# Shaping a nanobody against a YqgF/RNase H-like protein

Target, a YqgF/RNase H-like domain-containing protein from Cyanobacteriota: MPVLLGFDPGRDKCGVVLRSARGEWLFQEVVPAAAALEIIYNLYQQYQPDVLVMGDQTTHRQWRQQLQQRLPGVNLVTVDERYSTLEAQNKYWKLYPAQGWRRLLPPGLRPLPRPVDDVAAMILVERYCQQHSPA

Starting binder, a 119-residue nanobody: EVQLVESGGGVVQPGGSLRLSCAASGSISRINSWYWYRQAAGIERELIATIFSRGNTLYVDSVKGRFTISRDNSENTMYLQMNSLRAEDTGLYYCAALIYGGGGVHDYWGQGTLVTVSS

Predicted complex (target, then binder):
């Protein structure tokens, strides 16, 4: 099983996750965009991921260039990120069940208590695995 | 509104130690992560250490083994213990925090504290 780094870039905030060869999430954070390259570089030094998985949104070309400059030879793969934000919202409530008044609303209508860019990055990694996994 | 205030900067001889603090005050619901940056004269501000909500820490190579970042969530405070200080550690040290609030996340910055390593 490869070690996978998932990256959901954004203008102000990014999601960064790392999944071990055993399928464990060793890193899962929402980080400032200005810190993302350095954080990814340090995760590469520590865990030596086999693949960097990123969404194919409009700004991915700029991030790809910066990542390739900072990490020469990086194995960067893009995956379809359509609806990944909606899936992240739904997945958030599965991972962190709602409490209090939020339980009175359907999951799709519950206001998120925080940004979920980290969960969106997890979804990108899962999409990569689905595309590269035997049936 | 949230305010970050650094303290603990000063003048120290090479090989010495300093402990920096960064206290957050104001309308704080939850601090996600804390960052120390430094800026030497003529150089862009650089990230040097990070501590995340789950306790993970990251350090740049130039400070690894000499600096230790920590946090006290009950006091909304972050620390940087700086040991074995060198002349090249001289600069302005800024704390920053990523704080959740109002359904979003916001970056906050301190004003900086000066560290001078000189004989």
């Amino acid at each position: 099983m490869p070690v996978l780094l998932g990256f959901d870039p954004g203008r102000d905030k990014c999601g960064v996750v790392l999944r071990s060869a055993r399928g464990e999430w060793l890193f899962q954070e929402v980080v400032p965009a200005a810190a993302a390259l350095e954080i990814i570089y340090n995760l590469y030094q520590q865990y030596q991921p086999d693949v960097l998985v990123m969404g194919d949104q409009t700004t991915h070309r700029q991030w790809r260039q910066q990542l390739q400059q900072r990490l020469p030879g990086v194995n960067l793969v893009t995956v379809d990120e359509r609806y990944s934000t909606l899936e992240a919202q739904n997945k958030y409530w599965k991972l962190y069940p709602a409490q209090g008044w939020r339980r009175l609303l359907p999951p799709g209508l519950r206001p998120l208590p925080r940004p979920v860019d980290d969960v969106a990055a997890m979804i990108l990694v899962e999409r990569y695995c689905q595309q590269h996994s035997p049936a | 509104e949230v305010q970050l205030v650094e303290s603990g900067g000063g003048v120290v001889q090479p090989g010495g130690s300093l402990r920096l603090s960064c206290a957050a005050s104001g309308s704080i619901s939850r601090i996600n992560s804390w960052y120390w940056y430094r800026q030497a004269a003529g150089i862009e501000r650089e990230l040097i250490a990070t501590i995340f909500s789950r306790g993970n820490t990251l350090y740049v190579d130039s400070v690894k083994g000499r600096f230790t970042i920590s946090r006290d969530n009950s006091e909304n405070t972050m620390y940087l213990q700086m040991n074995s200080l060198r002349a090249e550690d001289t600069g302005l040290y800024y704390c920053a925090a990523l704080i959740y609030g109002g359904g979003g996340v916001h970056d906050y910055w301190g004003q900086g504290t000066l560290v001078t390593v000189s004989s």

The target site spans a strand region (L26 to P32, with K13), a helical face (A35 to Y47) and loop residues Y96, P113, R114 and P115. Numbering is sequential along each chain, without an antibody scheme.

All structures and outcomes here are computed, with no measured affinity behind them. Each trial mutates the baseline, the best binder so far.

## CDR2 and CDR3 across the site

Trial 1. Will the target be bound less tightly after L58M+Y100L?

Prediction: No, more tightly. In CDR2, M58 keeps leucine's contacts with target I39 and N42 and also reaches L43. In CDR3, L100 keeps tyrosine's contacts with target R114 and P115 and adds V30. The extra nonpolar packing may outweigh a lost hydrogen bond from binder N32 to the target's V30 backbone. Both mutations enter the baseline.

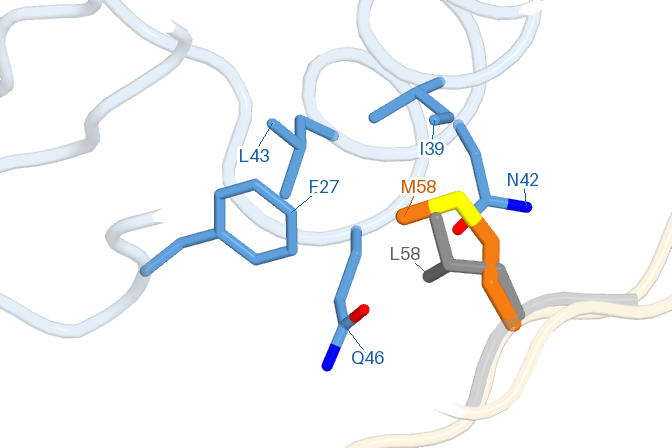
L58M beside target I39, N42 and L43, with the old side chain gray, the new one orange and target residues blue. These views use one predicted model apiece and draw its polar contacts as dashes; the text goes by what most predictions agree on, which may be fewer bonds.

Trial 2. If S53R+L98A were made, would binding suffer?

Prediction: Yes, severely. In the baseline, binder S53 hydrogen-bonds to target E29, and binder L98 rests against target V31 and P32. The variant cannot be placed reliably, so its contacts are unknown. Arginine may be too bulky to replace serine, and alanine too short to cover the nonpolar patch.

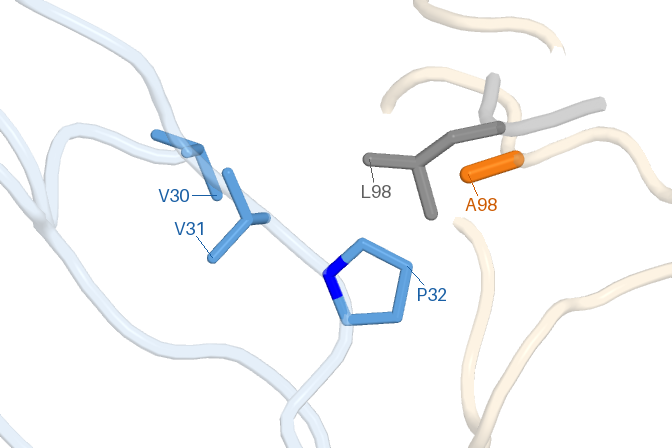
L98A beside target V30, V31 and P32.

Trial 3. Is the nanobody a worse binder than the baseline after F52L+G101L?

Prediction: Yes, it binds far worse. The ring of binder F52 ordinarily lies against target F27, E29 and I39, while binder G101 grazes the target's P113 to P115 loop. No trustworthy complex emerges for the variant. Losing the flat aromatic surface, crowding the loop, or both could be responsible.

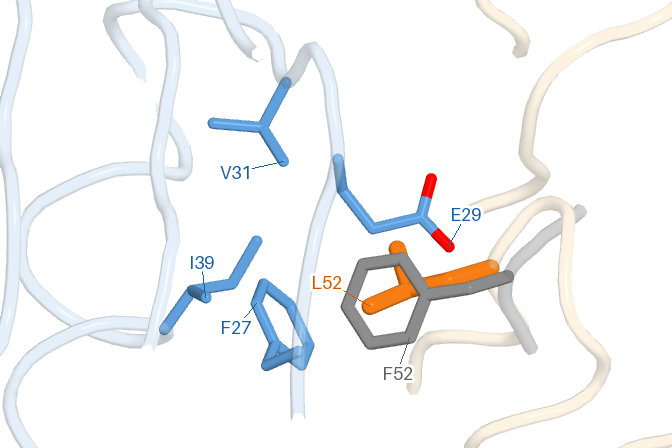
F52L beside target F27, E29, V31 and I39.

Trial 4. Will the hold on the target loosen after S53K+L100I?

Prediction: Yes, it loosens. Binder K53 loses serine's hydrogen bond to target E29 and finds no lasting partner, despite a charge opposite to glutamate's. Binder I100 retains target R114 and P115 but loses V30, perhaps because it branches closer to the backbone. A new contact between binder M58 and target F27 does not compensate.

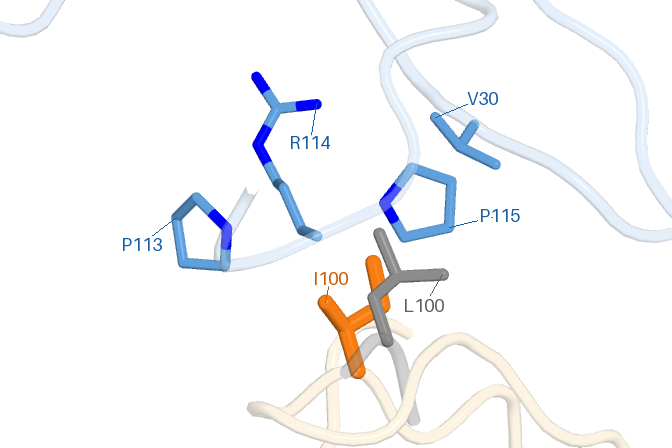
L100I beside target V30, R114 and P115.

Trial 5. Would binding suffer with F52H+M58D?

Prediction: Yes, greatly. Binder F52 and M58 together cover target F27, E29, I39, N42 and L43 in the baseline. Polar histidine and charged aspartate probably suit this largely nonpolar surface poorly, though the variant's placement is too uncertain to show it.

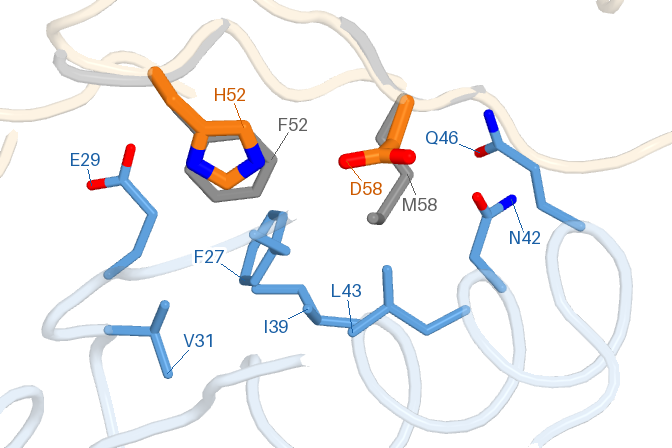
F52H+M58D laid onto the earlier design's pose, near target F27, E29, I39 and N42.

Trial 6. Does L100I+G102L make a worse binder than the baseline?

Prediction: Yes, it binds worse. Binder I100 again misses target V30. Binder G102 shares a backbone-to-backbone hydrogen bond with target P113, whereas L102 only brushes that residue. Glycine may permit a backbone shape that leucine disfavors. Both I100 variants fare worse, but each carries a second mutation.

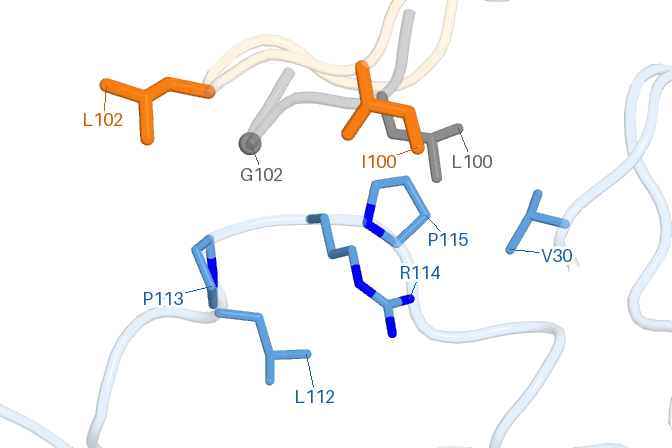
L100I+G102L beside target V30 and P113 to P115.

## Around the target's P32 and helical face

Trial 7. Will the target be bound less tightly after Y35K+V105W?

Prediction: Yes, much less tightly. In the baseline, Y35 of CDR1 sits against target P32, and V105 of CDR3 meets target K13 and P115. The variant has no dependable binding mode. Lysine removes a ring suited to packing against proline, and tryptophan may overfill valine's space.

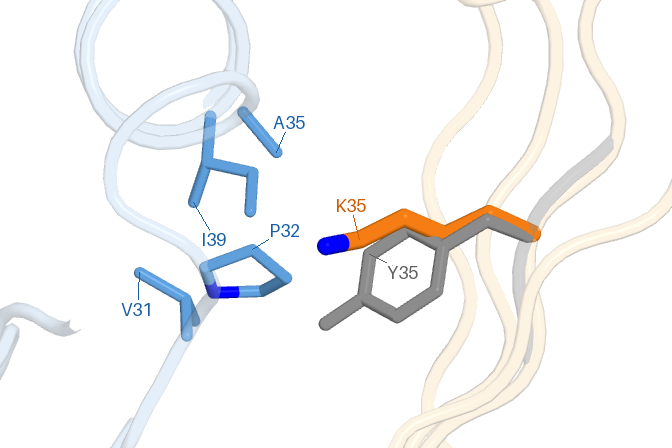
Y35K laid onto the earlier design's pose, near target P32 and A35.

Trial 8. If M58Q+G101A were made, would binding suffer?

Prediction: Yes, it would. Binder Q58 gains hydrogen bonds to target N42 and the I39 backbone but gives up L43, while binder A101 loses glycine's light touch on the target loop. Binder L100 parts from target V30 and R114, binder V60 leaves target E38, and binder R30 meets the like-charged target R114. The new hydrogen bonds apparently cannot repay these costs.

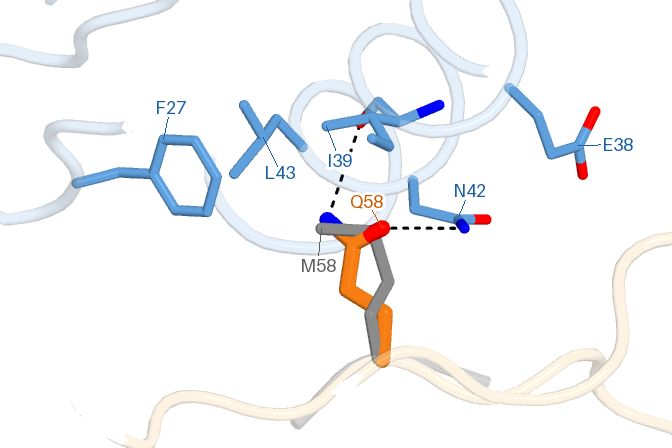
M58Q beside target I39, N42 and L43.

Trial 9. Is the nanobody a worse binder than the baseline after Y35K+Y59T?

Prediction: Yes, by a wide margin. The ring of binder Y35 is again taken away from target P32, and again no reliable complex results. Binder Y59 has a backbone hydrogen bond with target N42 in the baseline. The repeat casts suspicion on Y35K without isolating it.

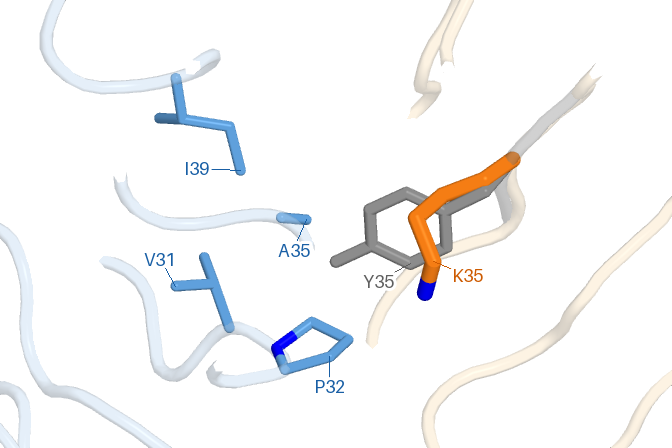
Y35K overlaid on the earlier design's pose, with target V31, P32, A35 and I39.

Trial 10. Will the target be held less tightly after M58I+L98Y?

Prediction: No, more tightly. Binder I58 keeps target I39 and N42 but drops L43, and binder Y98 covers target V31 and P32 as leucine does. Elsewhere, binder F52 trades target I39 for V31, and binder V105 leaves target P115. Binder R54 gains a hydrogen bond to the target's Q28 backbone but nears its positive R114. These mixed changes do not clearly explain the gain. Both mutations join the baseline.

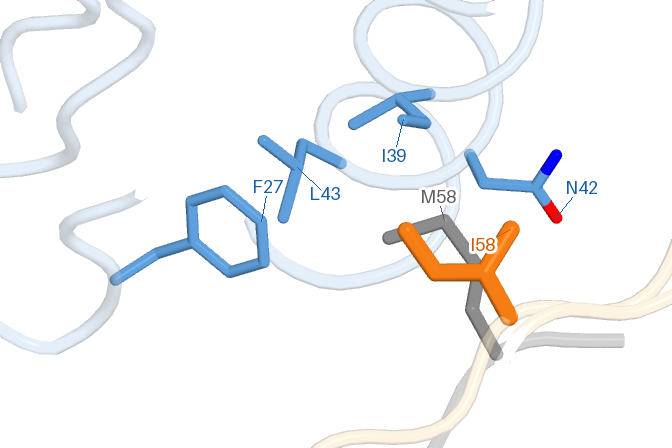
M58I beside target F27, I39, N42 and L43.

## CDR3 and CDR2 along the target's strands

Trial 11. Would binding suffer with Y98D+G101P?

Prediction: Yes, badly. Binder D98 loses tyrosine's packing against target V31 and P32 and merely skims V30. Binder P101, like glycine, hardly touches the target loop. The nanobody shifts, gaining hydrogen bonds to target E29 and L26 but losing the one to Q28, along with packing at A35. A charge facing nonpolar residues and a stiffened CDR3 are both plausible causes.

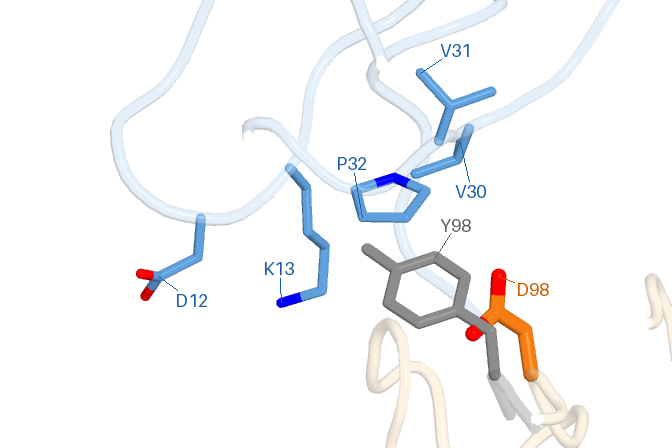
Y98D beside target V30, V31 and P32.

Trial 12. Does I58L+Y98L leave a worse binder than the baseline?

Prediction: Yes, it binds worse. Both leucines touch the same target residues as the side chains they replace. However, binder Y35 loses target A35, and binder D61 loses its hydrogen bond to target Y41. Binder F52 and R54 gain target I39 and Y96 respectively, so the contacts give no simple explanation.

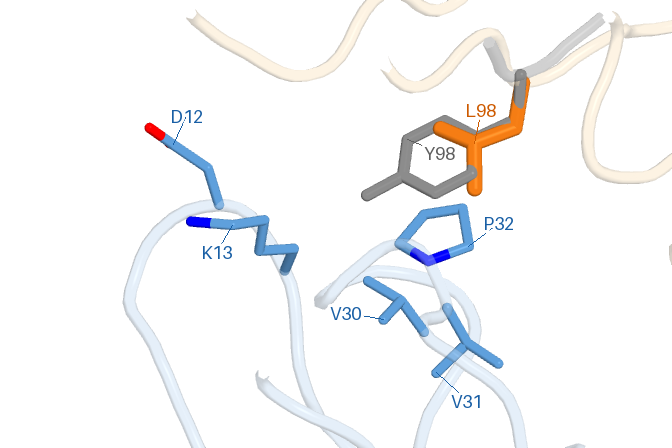
Y98L beside target K13, V31 and P32.

Trial 13. Will the target be bound less tightly after V105L+D107E?

Prediction: No, more tightly. Binder L105 keeps valine's contact with target K13 and extends to V31 and P32, while binder Y98 cedes target V31. Binder R54 gains a hydrogen bond to target Y96, and binder N56 gains one to the target's L26 backbone. Neither acid at binder position 107 makes a stable contact, so leucine's reach is the likelier cause, though it is not tested alone. Both mutations are carried forward.

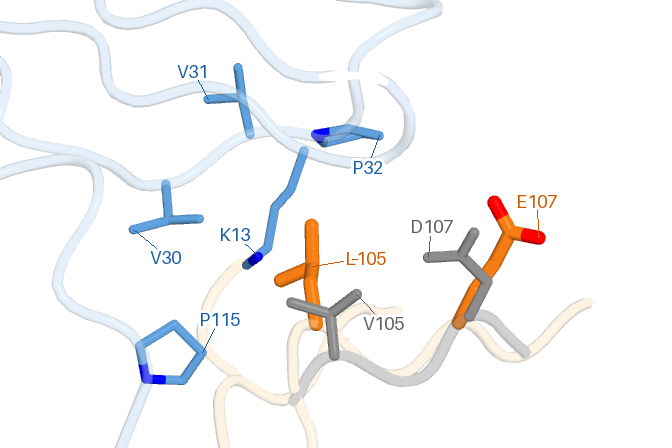
V105L+D107E with target K13, V31 and P32.

Trial 14. If R54Y+L105I were made, would binding suffer?

Prediction: Yes, heavily. Binder R54 hydrogen-bonds to target Q28 and Y96, whereas Y54 engages neither. Binder I105 keeps target K13 and P32 but misses V31, and binder N56 lets go of target L26 and F27. Arginine's length and several hydrogen-bond donors may help hold this part of CDR2 in place.

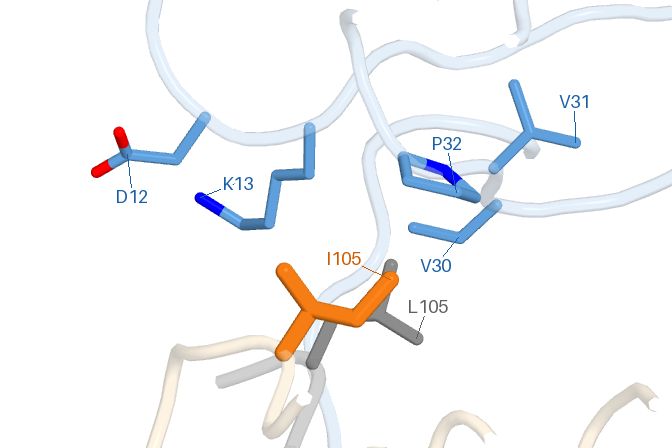
L105I beside target K13, V31 and P32.

Trial 15. Is the nanobody a worse binder than the baseline after G104P+L105V?

Prediction: Yes, far worse. Binder position 104 swaps a faint contact with target P115 for one with D12. Binder V105 also lies against target D12, abandoning K13, V31 and P32. Binder I58 picks up target F27, but hydrogen bonds to target L26 and Y41 disappear, as does binder V60's contact with target E38. Earlier baselines accommodate V105, so proline may be redirecting the loop.

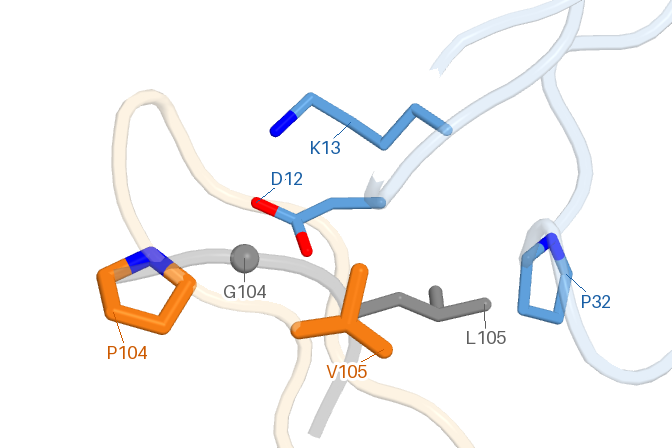
G104P+L105V with the old binder laid onto the new pose, near target D12, K13 and P32.

Trial 16. Will the hold on the target loosen after R54K+L100Y?

Prediction: Yes, a great deal. Binder K54 keeps arginine's charge but loses its hydrogen bonds to target Q28 and Y96, suggesting that charge alone is insufficient. Binder Y100 retains target R114 but not V30 or P115. Binder N56 also parts from target L26 and F27, and binder G102 loses its hydrogen bond to target P113.

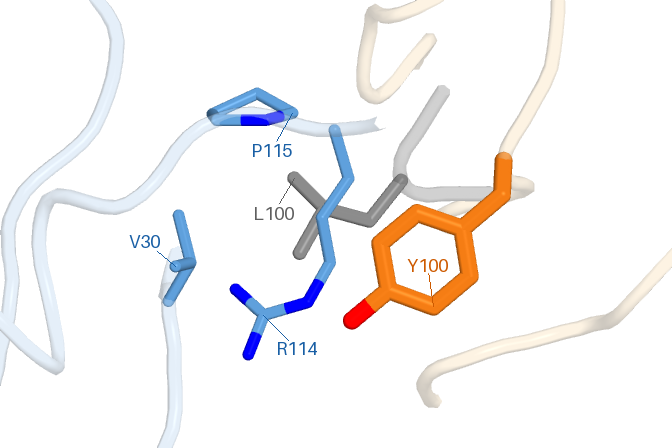
L100Y beside target V30, R114 and P115.

## The whole interface

The best design comes from trial 13 and carries L58I+L98Y+Y100L+V105L+D107E relative to the start. Its interface is modelled with confidence, and it is predicted to bind far better than the starting nanobody.

Final binder: EVQLVESGGGVVQPGGSLRLSCAASGSISRINSWYWYRQAAGIERELIATIFSRGNTIYVDSVKGRFTISRDNSENTMYLQMNSLRAEDTGLYYCAAYILGGGGLHEYWGQGTLVTVSS

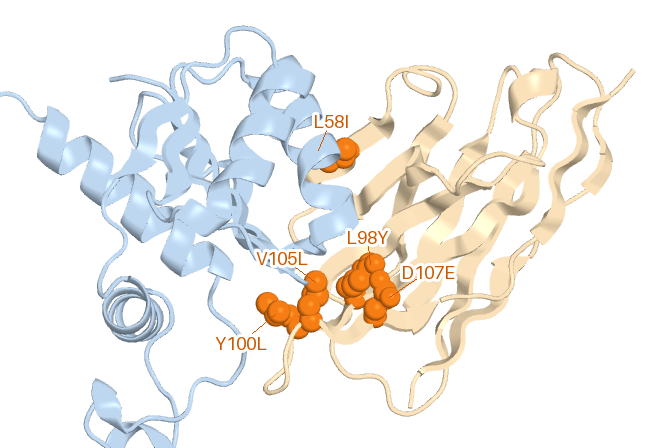
The final complex, with the target pale blue, the binder pale orange and side chains that differ from the start as orange spheres.

Because mutations come in pairs, preferences at single positions are inferences. The predictions favor aromatic and aliphatic cover over the target's strand: binder F52 on target F27, E29 and V31, binder Y35 and Y98 on target P32, and binder leucines 100 and 105 reaching target V30 and V31 respectively. At the helix, they favor a nonpolar residue at binder position 58, with isoleucine doing best when paired with Y98.

Around this core, they favor keeping hydrogen bonds from binder R54 to target Q28 and Y96, from binder G102 to target P113, and from binder Y59, D61 and K64 to target Y41 and N42. They disfavor pairs that put a charge at binder positions 35, 53, 58 or 98, replace F52 or R54, swap leucine for isoleucine at 100 or 105, or replace the CDR3 glycines at 101, 102 and 104.